The target was L-threonylcarbamoyladenylate synthase from a Bacteroidota bacterium, possibly a single domain of it: MENDIINSLKVLLKGGVILYPTDTIWGLGCDATNTAAIKRVYEIKRRQDKHSMLILLNSIGQLGNYVTQIPNEAIKLIESSAKPVTIIYPSAQNLPQNILADDRSIGIRITEDPFCSELISRFGKPLVSTSANLSGGRNPGNFSEIEDEVIPEADYVVRWRQNDNARSAPSTIYKVNDKDGIILIRK

The starting design was a 64-residue minibinder: SDDEIEEIIDKIIDILIKILIKIRKEIDDMNYKGIFGNKKNEEYKKLKALHDFLFPILQILVDL

Predicted complex (target, then binder):
């Protein structure tokens, strides 16, 4: 795992793309503040639509860097949930426009995954997280389900958990509404 | 001599990563307290400025 973190960090710092395991499914990732890197991830997925990308952070204290309002109910949800949760926040800041939805919202997951958490700690920036598939393809539940066309497109493919055949599912998704309430989008 | 320079650069990279992690942890803790109404302006600004100074140096060194 240490070699994977070092190699992933070097790729991220150079604006490259990694293929990595998360607390949900395997993802393609890059520096979420780097417009060119984000464009590369869209090109790998053969997608022109921005709706499926989110960013990973490893602490609640980082949220204020990237969103202007954080409802207390969002904090309570993150702290109380036993399962991975993604929350879509309005009014993103300090992020490139090409990662934002048309309404300028951004999906964020606070991850406790050991690999992602250590990588984010060393990198100090949010990671793009999108499923490791071509657009319209099936979400891979584990590494062996990732299509052969995707793997060569990454600048680094993490070796940690490649032999883990347990199937994982995507996170639950909530959205902050107009009144700072929280709405379930996907369970 | 090139090997010696690379070893020195690698050691500097390791030290910078450790320093940045510690700075970020303090910043993140202050931001979390700020959500609950605890704000630290001067110490936060100093740590943020130090981080913003050191991080580009790490990016340069990794690219060598």
């Amino acid at each position: 795992m240490e070699n994977d973190i070092i190699n992933s960090l070097k790729v991220l710092l150079k604006g490259g793309v990694i293929l990595y395991p998360t607390d949900t499914i395997w993802g393609l990732g890059c520096d979420a503040t780097n417009t060119a890197a984000i464009k590369r991830v869209y090109e790998i997925k053969r997608r022109q639509d921005k709706h499926s990308m989110l960013i990973l952070l490893n602490s609640i204290g980082q949220l204020g860097n990237y969103v202007t309002q954080i409802p207390n109910e969002a904090i309570k949800l993150i702290e109380s949930s036993a399962k991975p949760v993604t929350i879509i926040y309005p009014s993103a800041q300090n992020l490139p426009q090409n990662i934002l939805a048309d309404d300028r919202s951004i999906g964020i997951r606070i991850t406790e995954d050991p690999f992602c958490s250590e990588l984010i700690s060393r990198f100090g920036k949010p990671l793009v997280s999108t499923s490791a598939n071509l657009s319209g393809g099936r979400n891979p539940g584990n590494f062996s389900e990732i299509e052969d066309e995707v793997i060569p497109e990454a600048d680094y493919v993490v070796r940690w958990r490649q032999n883990d055949n347990a199937r994982s599912a995507p996170s639950t998704i909530y959205k902050v509404n107009d009144k700072d309430g929280i709405i379930l989008i996907r369970k | 001599s090139d090997d010696e320079i690379e070893e020195i650069i690698d050691k500097i990279i390791d030290i910078l990563i450790k320093i940045l992690i510690k700075i970020r942890k303090e910043i993140d803790d202050m931001n979390y307290k700020g959500i609950f109404g605890n704000k630290k302006n001067e110490e936060y600004k100093k740590l943020k400025a130090l981080h913003d100074f050191l991080f580009p140096i790490l990016q340069i060194l990794v690219d060598l």

The site was largely helical. The binder's first helix ran from target residues Ser121 to Gly124, past Ser59 to Gln62, to a patch formed by Ile60, Ile70, Ile75 and Glu79. Its second helix lay against target Lys10, Leu13 and Lys125. All structures and outcomes here were computed, and none was confirmed by experiment. Each design was made from, and compared with, the best one so far, called the template.

## Design 1: position 24

The edit p.Arg24Leu ranked worse than the template. Binder Arg24 had hydrogen-bonded to the backbone of target Ser121, Arg122 and Phe123 while resting against Gly124. Leucine kept only the Gly124 contact, probably leaving this polar backbone without a replacement partner.

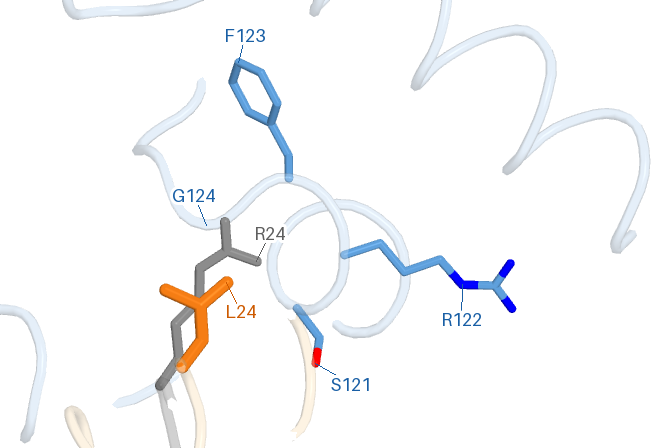
The p.Arg24Leu edit, with the old side chain gray, the new one orange, and target Ser121 to Gly124 blue. Only one of the repeated predictions is pictured each time, with dashes for its possible hydrogen bonds; the discussion ignores those that don't recur across predictions.

## Design 2: positions 36 and 55

Together, p.Phe36Ala and p.Phe55Val left the ranking about level, and neither was kept. Binder Phe36 had only grazed target Ile75, whereas Phe55 had lain against Leu13 and Lys125. Neither smaller residue held a steady contact. Both rings seemed dispensable, although new contacts from binder Gln59 and Val62 may have compensated.

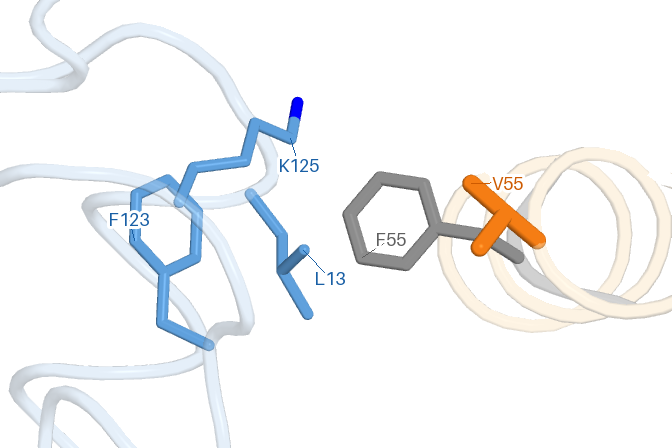
The p.Phe55Val edit beside target Leu13, Phe123 and Lys125.

## Design 3: position 55

With p.Phe55Trp, predicted affinity was essentially unchanged, and the template stood. The larger ring still met target Lys125 but no longer Leu13, suggesting that extra aromatic surface offered little here.

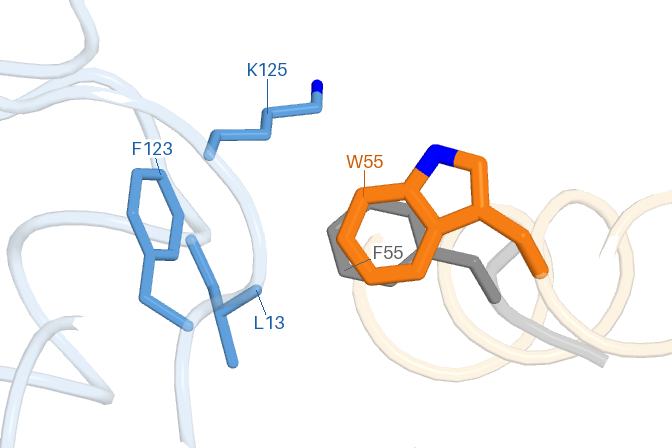
The p.Phe55Trp edit with target Leu13, Phe123 and Lys125.

## Design 4: positions 17, 44 and 55

The combination of p.Ile17Arg, p.Tyr44Arg and p.Phe55Asp was expected to reduce affinity. Binder position 17 exchanged its packing against target Arg122 for a glancing touch on Leu9, and positions 44 and 55 lost their contacts. Arginine near Arg122 may have been repelled, but the three new charges were not tested separately.

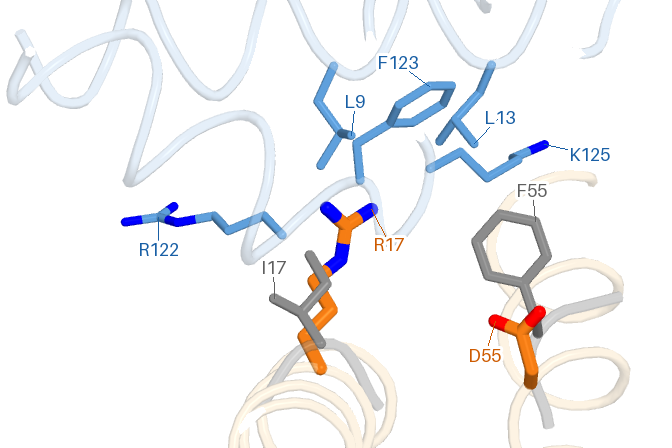
The p.Ile17Arg and p.Phe55Asp edits among target Leu9, Leu13, Arg122, Phe123 and Lys125.

## Design 5: position 24

The design carrying p.Arg24Lys ranked worse. Like leucine, lysine touched target Gly124 but made none of arginine's backbone hydrogen bonds. Positive charge alone was apparently insufficient: a guanidinium group spreads its donors across a broad plane, which a single amine cannot reproduce.

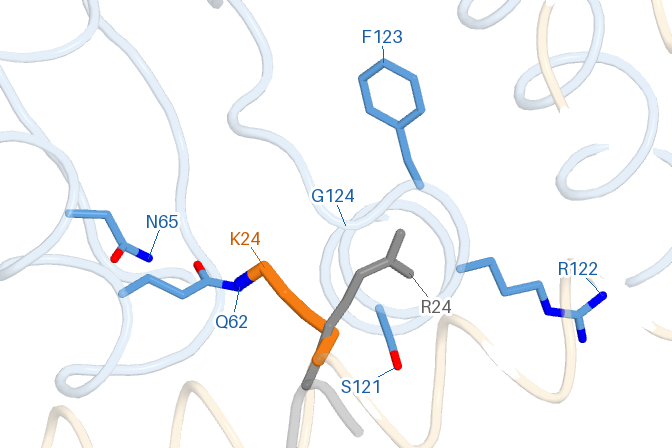
The p.Arg24Lys edit with target Gln62, Asn65 and Ser121 to Gly124.

## Design 6: position 62

The edit p.Val62Leu made no appreciable difference to the ranking and was not adopted. Leucine covered target Lys10 and Leu13, as valine had, so either aliphatic side chain seemed adequate for this surface.

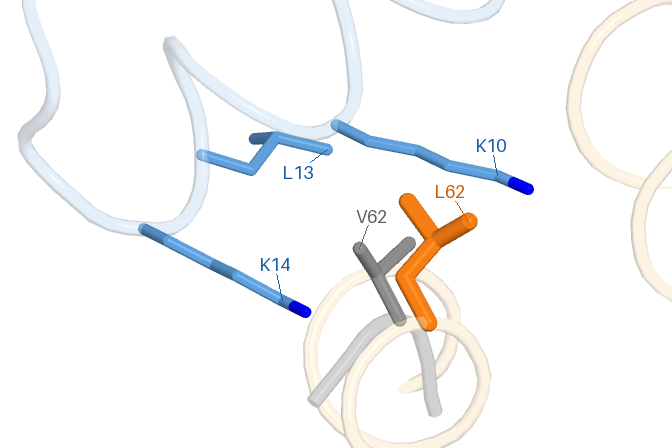
The p.Val62Leu edit beside target Lys10, Leu13 and Lys14.

## Design 7: position 21

Reduced affinity was predicted for p.Ile21Asn. Binder Ile21 had nestled against target Ser121 and Arg122, but the variant could not be placed reliably, leaving its contacts unknown. A polar amide may have been a poor substitute for nonpolar packing.

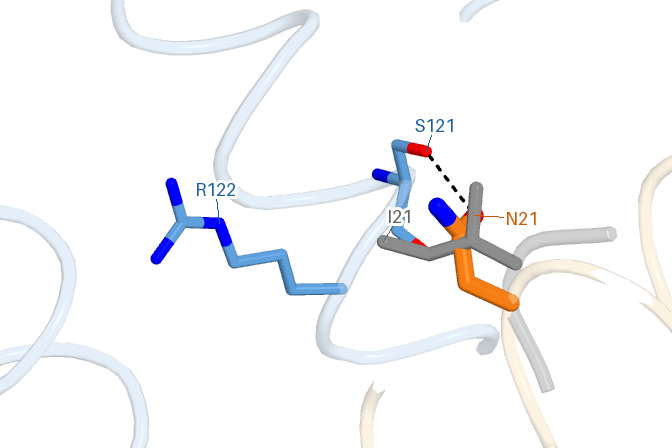
The p.Ile21Asn edit with target Ser121 and Arg122.

## Design 8: position 55

The edit p.Phe55His ranked better, and this design became the template. Histidine gave up target Leu13, stayed against Lys125 and hydrogen-bonded to the backbone of Phe123, a partner that binder Arg24 relinquished. A compact ring able to form this bond plausibly suited the spot, since none of the other residues tried at position 55 had made it.

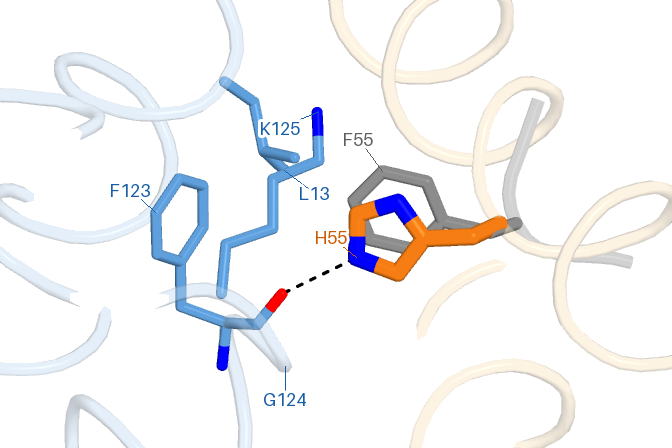
The p.Phe55His edit among target Leu13, Phe123, Gly124 and Lys125.

## Design 9: positions 24, 31 and 59

Jointly, p.Arg24Gln, p.Asn31Gln and p.Gln59Tyr were expected to enhance affinity, and all three were carried forward. Binder Gln24 had no stable contact. The longer side chain at binder position 31 stayed against target Gly61 but moved its hydrogen bond from that residue's backbone to Asn65. Binder Tyr59 replaced a backbone bond to target Leu13 with packing against it, and bonded to Lys125.

These gains may have outweighed the loss of Arg24, whose role had already narrowed in the template. No single edit could be credited.

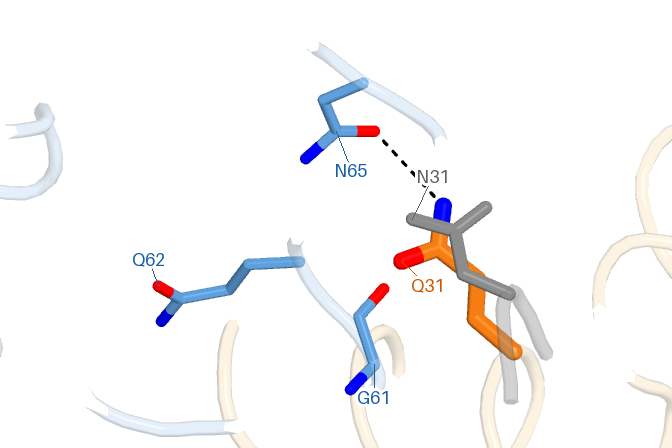
The p.Asn31Gln edit near target Gly61, Gln62 and Asn65.

## Design 10: positions 36 and 59

Pairing p.Phe36Ile with p.Tyr59Leu gave a design that ranked worse. Binder position 36 made no lasting contact before or after. Leu59 lay against target Leu9 and Leu13 but could not hydrogen-bond to Lys125, and binder Ile21 and His55 lost packing contacts. The tyrosine hydroxyl may have mattered, though the edit at 36 could also have contributed.

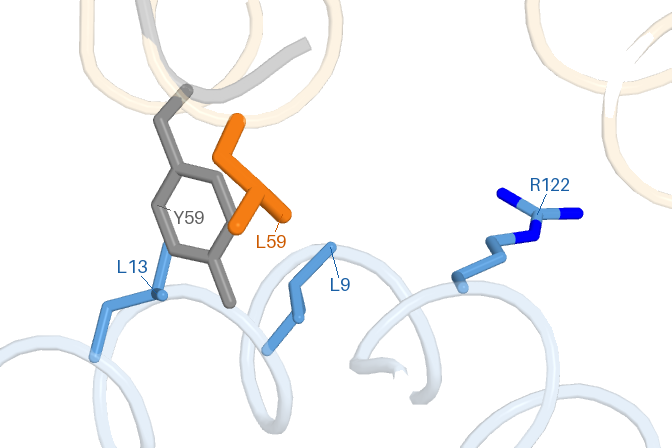
The p.Tyr59Leu edit with target Leu9, Leu13 and Arg122, the old binder laid onto the new pose.

## Design 11: positions 32, 35 and 36

A design with p.Tyr32Leu, p.Ile35Val and p.Phe36Asn ranked far worse. Binder Tyr32 had pressed against target Ile60 and hydrogen-bonded to Glu79, while Ile35 had met Ile75. None of the replacements engaged the target steadily, and binder Asp28 and Gln31 also lost packing. The smaller side chains probably loosened this whole end of the helix.

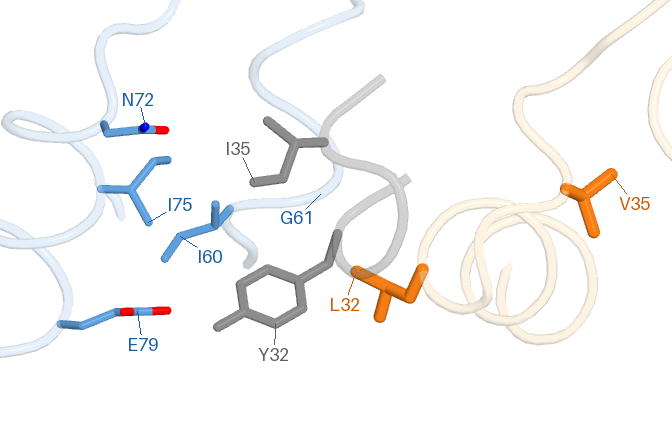
The p.Tyr32Leu and p.Ile35Val edits near target Ile60, Ile75 and Glu79.

## Design 12: positions 32 and 35

The edits p.Tyr32Lys and p.Ile35Phe were expected to reduce affinity greatly. No dependable pose emerged, so new contacts could not be assigned. Lysine could in principle have paired with target Glu79, but losing the ring against Ile60, or adding bulk beside Ile75, may have spoiled the fit.

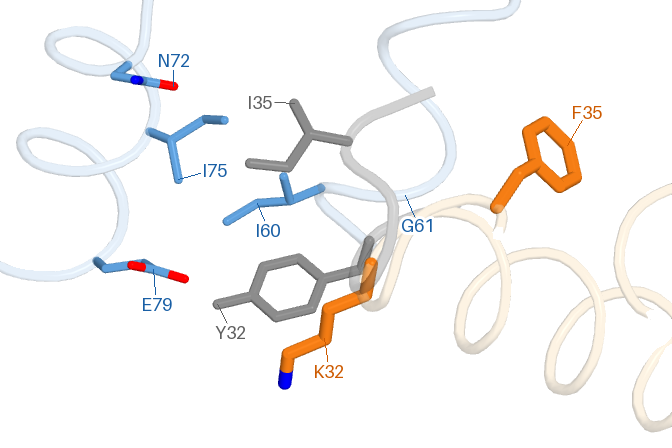
The p.Tyr32Lys and p.Ile35Phe edits laid onto the earlier pose, with target Ile60, Ile75 and Glu79.

## Design 13: position 36

On its own, p.Phe36Trp ranked worse. Neither ring held a persistent contact with the target, so the contacts did not explain the result.

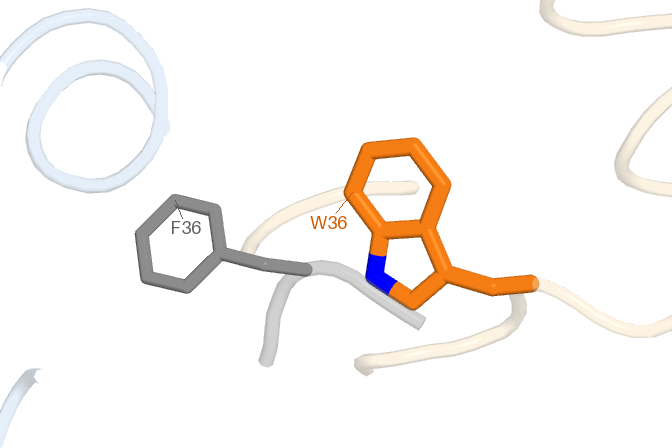
The p.Phe36Trp edit, the old binder laid onto the new pose, with no target residue near enough to draw.

## Design 14: positions 28, 31 and 35

Combining p.Asp28Ser, p.Gln31Leu and p.Ile35Val brought a large drop in predicted affinity. Hydrogen bonds from binder Asp28 to target Ser59 and Gln62 disappeared, as did the bond from binder Gln31 to Asn65 and the packing of position 35 against Ile75. The binder shifted, bringing its Ser28 against target Ser121 and its Asp14 into a salt bridge with Lys10. The lost contacts had probably helped to hold the helix in register.

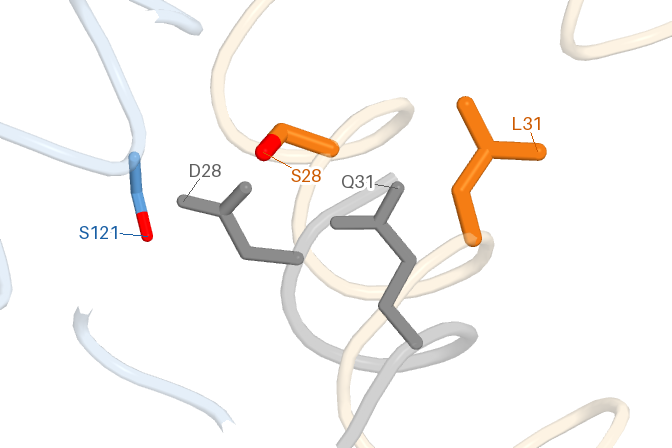
The p.Asp28Ser and p.Gln31Leu edits with target Ser121, the old binder laid onto the new pose.

## Design 15: position 21

The p.Ile21Tyr design ranked far worse. As with asparagine, the binder's placement became uncertain. The space that isoleucine had occupied against target Ser121 and Arg122 was perhaps too confined for a large ring with a polar tip.

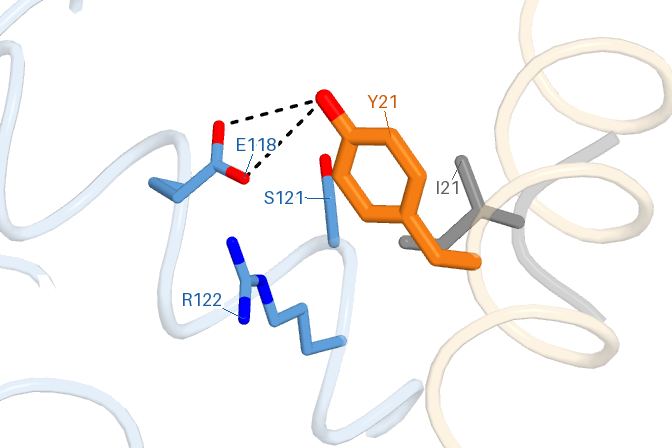
The p.Ile21Tyr edit beside target Glu118, Ser121 and Arg122.

## Design 16: positions 36 and 58

For p.Phe36Asn with p.Leu58Phe, affinity was expected to fall sharply. Binder position 58 moved from target Leu13 to Leu9 and Arg122. Although binder His55 and Tyr59 gained backbone hydrogen bonds, Ile21, Ile35 and His55 each lost packing. The bulkier residue may have disturbed the seating of both helices, but Asn36, despite lacking a steady contact, could have shared responsibility.

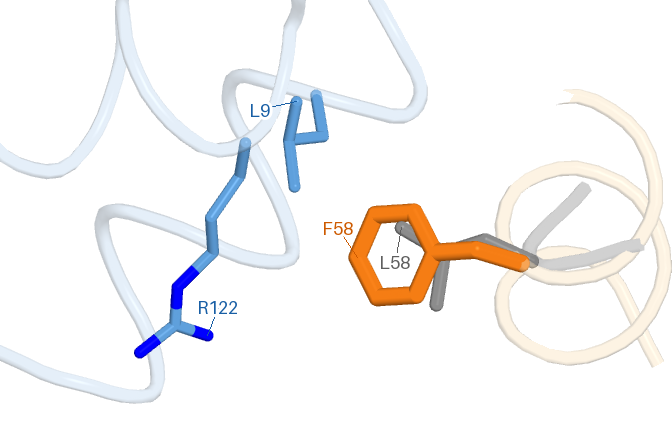
The p.Leu58Phe edit with target Leu9 and Arg122, the old binder laid onto the new pose.

## Design 17: positions 13 and 21

With p.Ile13Met and p.Ile21Val, the design ranked better and replaced the template. Binder Met13 just brushed target Leu13, where isoleucine had made no regular contact. Val21 kept target Arg122 and released Ser121. Unlike asparagine or tyrosine, valine preserved a compact, branched, nonpolar shape, which may explain its acceptance. These small contact changes did not reveal which edit brought the gain.

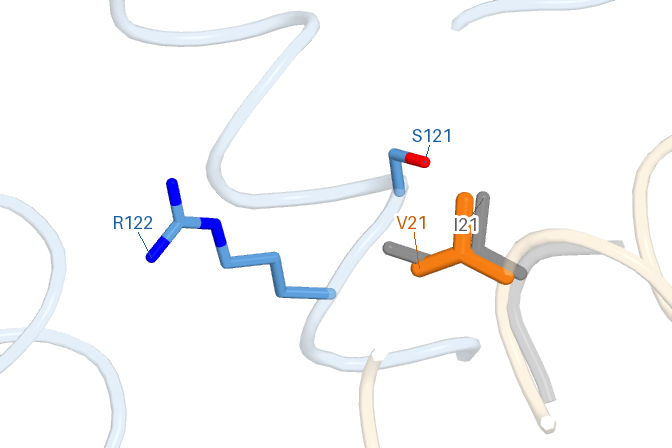
The p.Ile21Val edit beside target Ser121 and Arg122.

## Design 18: positions 29, 31 and 37

The set p.Asp29Glu, p.Gln31Glu and p.Gly37Lys ranked worse. In this template, binder Gln31 hydrogen-bonded to the backbone of target Gly61. Glutamate kept the packing there but lost the bond, plausibly because a carboxylate lacks the amide's donor. Binder positions 29 and 37 had no settled contacts, though replacing the loop glycine could have acted indirectly.

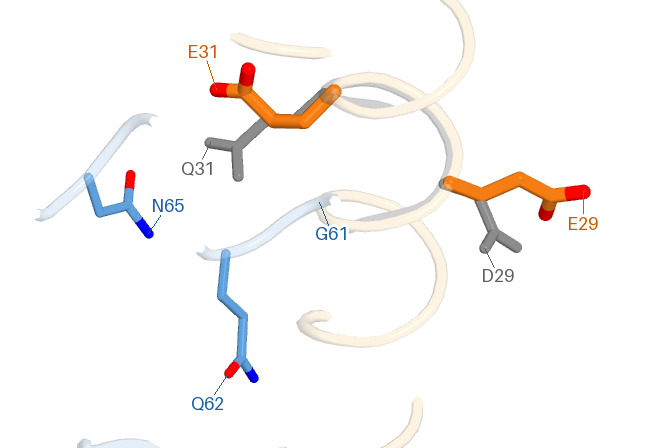
The p.Gln31Glu and p.Asp29Glu edits with target Gly61, Gln62 and Asn65.

## The resulting binder

Design 17 was the best overall. It ranked far better than the start, had a confidently predicted interface, and carried p.Ile13Met, p.Ile21Val, p.Arg24Gln, p.Asn31Gln, p.Phe55His and p.Gln59Tyr.

Its sequence was: SDDEIEEIIDKIMDILIKILVKIQKEIDDMQYKGIFGNKKNEEYKKLKALHDFLHPILYILVDL

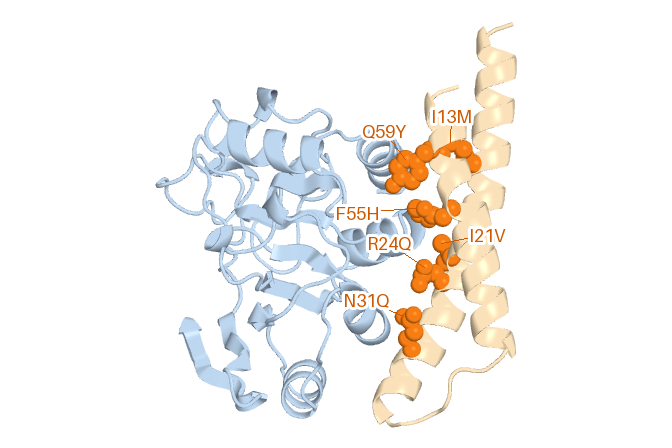
The whole final complex, with the target pale blue, the binder pale orange and side chains differing from the start as orange spheres.

## What the target favored

On the binder's first helix, the predictions favored compact aliphatic residues at 17 and 21 against target Arg122. Further along, they favored hydrogen-bonding side chains, aspartate at 28 and glutamine at 31, facing target Gln62 and Gly61. Binder Tyr32 and Ile35 covered the target's isoleucine patch, with the tyrosine also bonding to Glu79. The evidence for most of these positions came from combined edits.

On the second helix, the preferred arrangement placed polar rings at 55 and 59: histidine bonding to the backbone of target Phe123, and tyrosine bonding to target Asp31 and Lys125. Leucine at 58 and valine or leucine at 62 completed the cover over target Leu13.

The predictions disfavored polar or bulky residues at binder position 21, and combinations that shortened the side chains at 28, 32 or 35, removed the amide at 31, charged position 17, or put phenylalanine at 35 or 58. Arg24 outranked leucine and lysine, and gave way to glutamine only alongside new contacts elsewhere. Tryptophan at 36 was also disfavored, so even a position without steady target contact was not necessarily free to vary.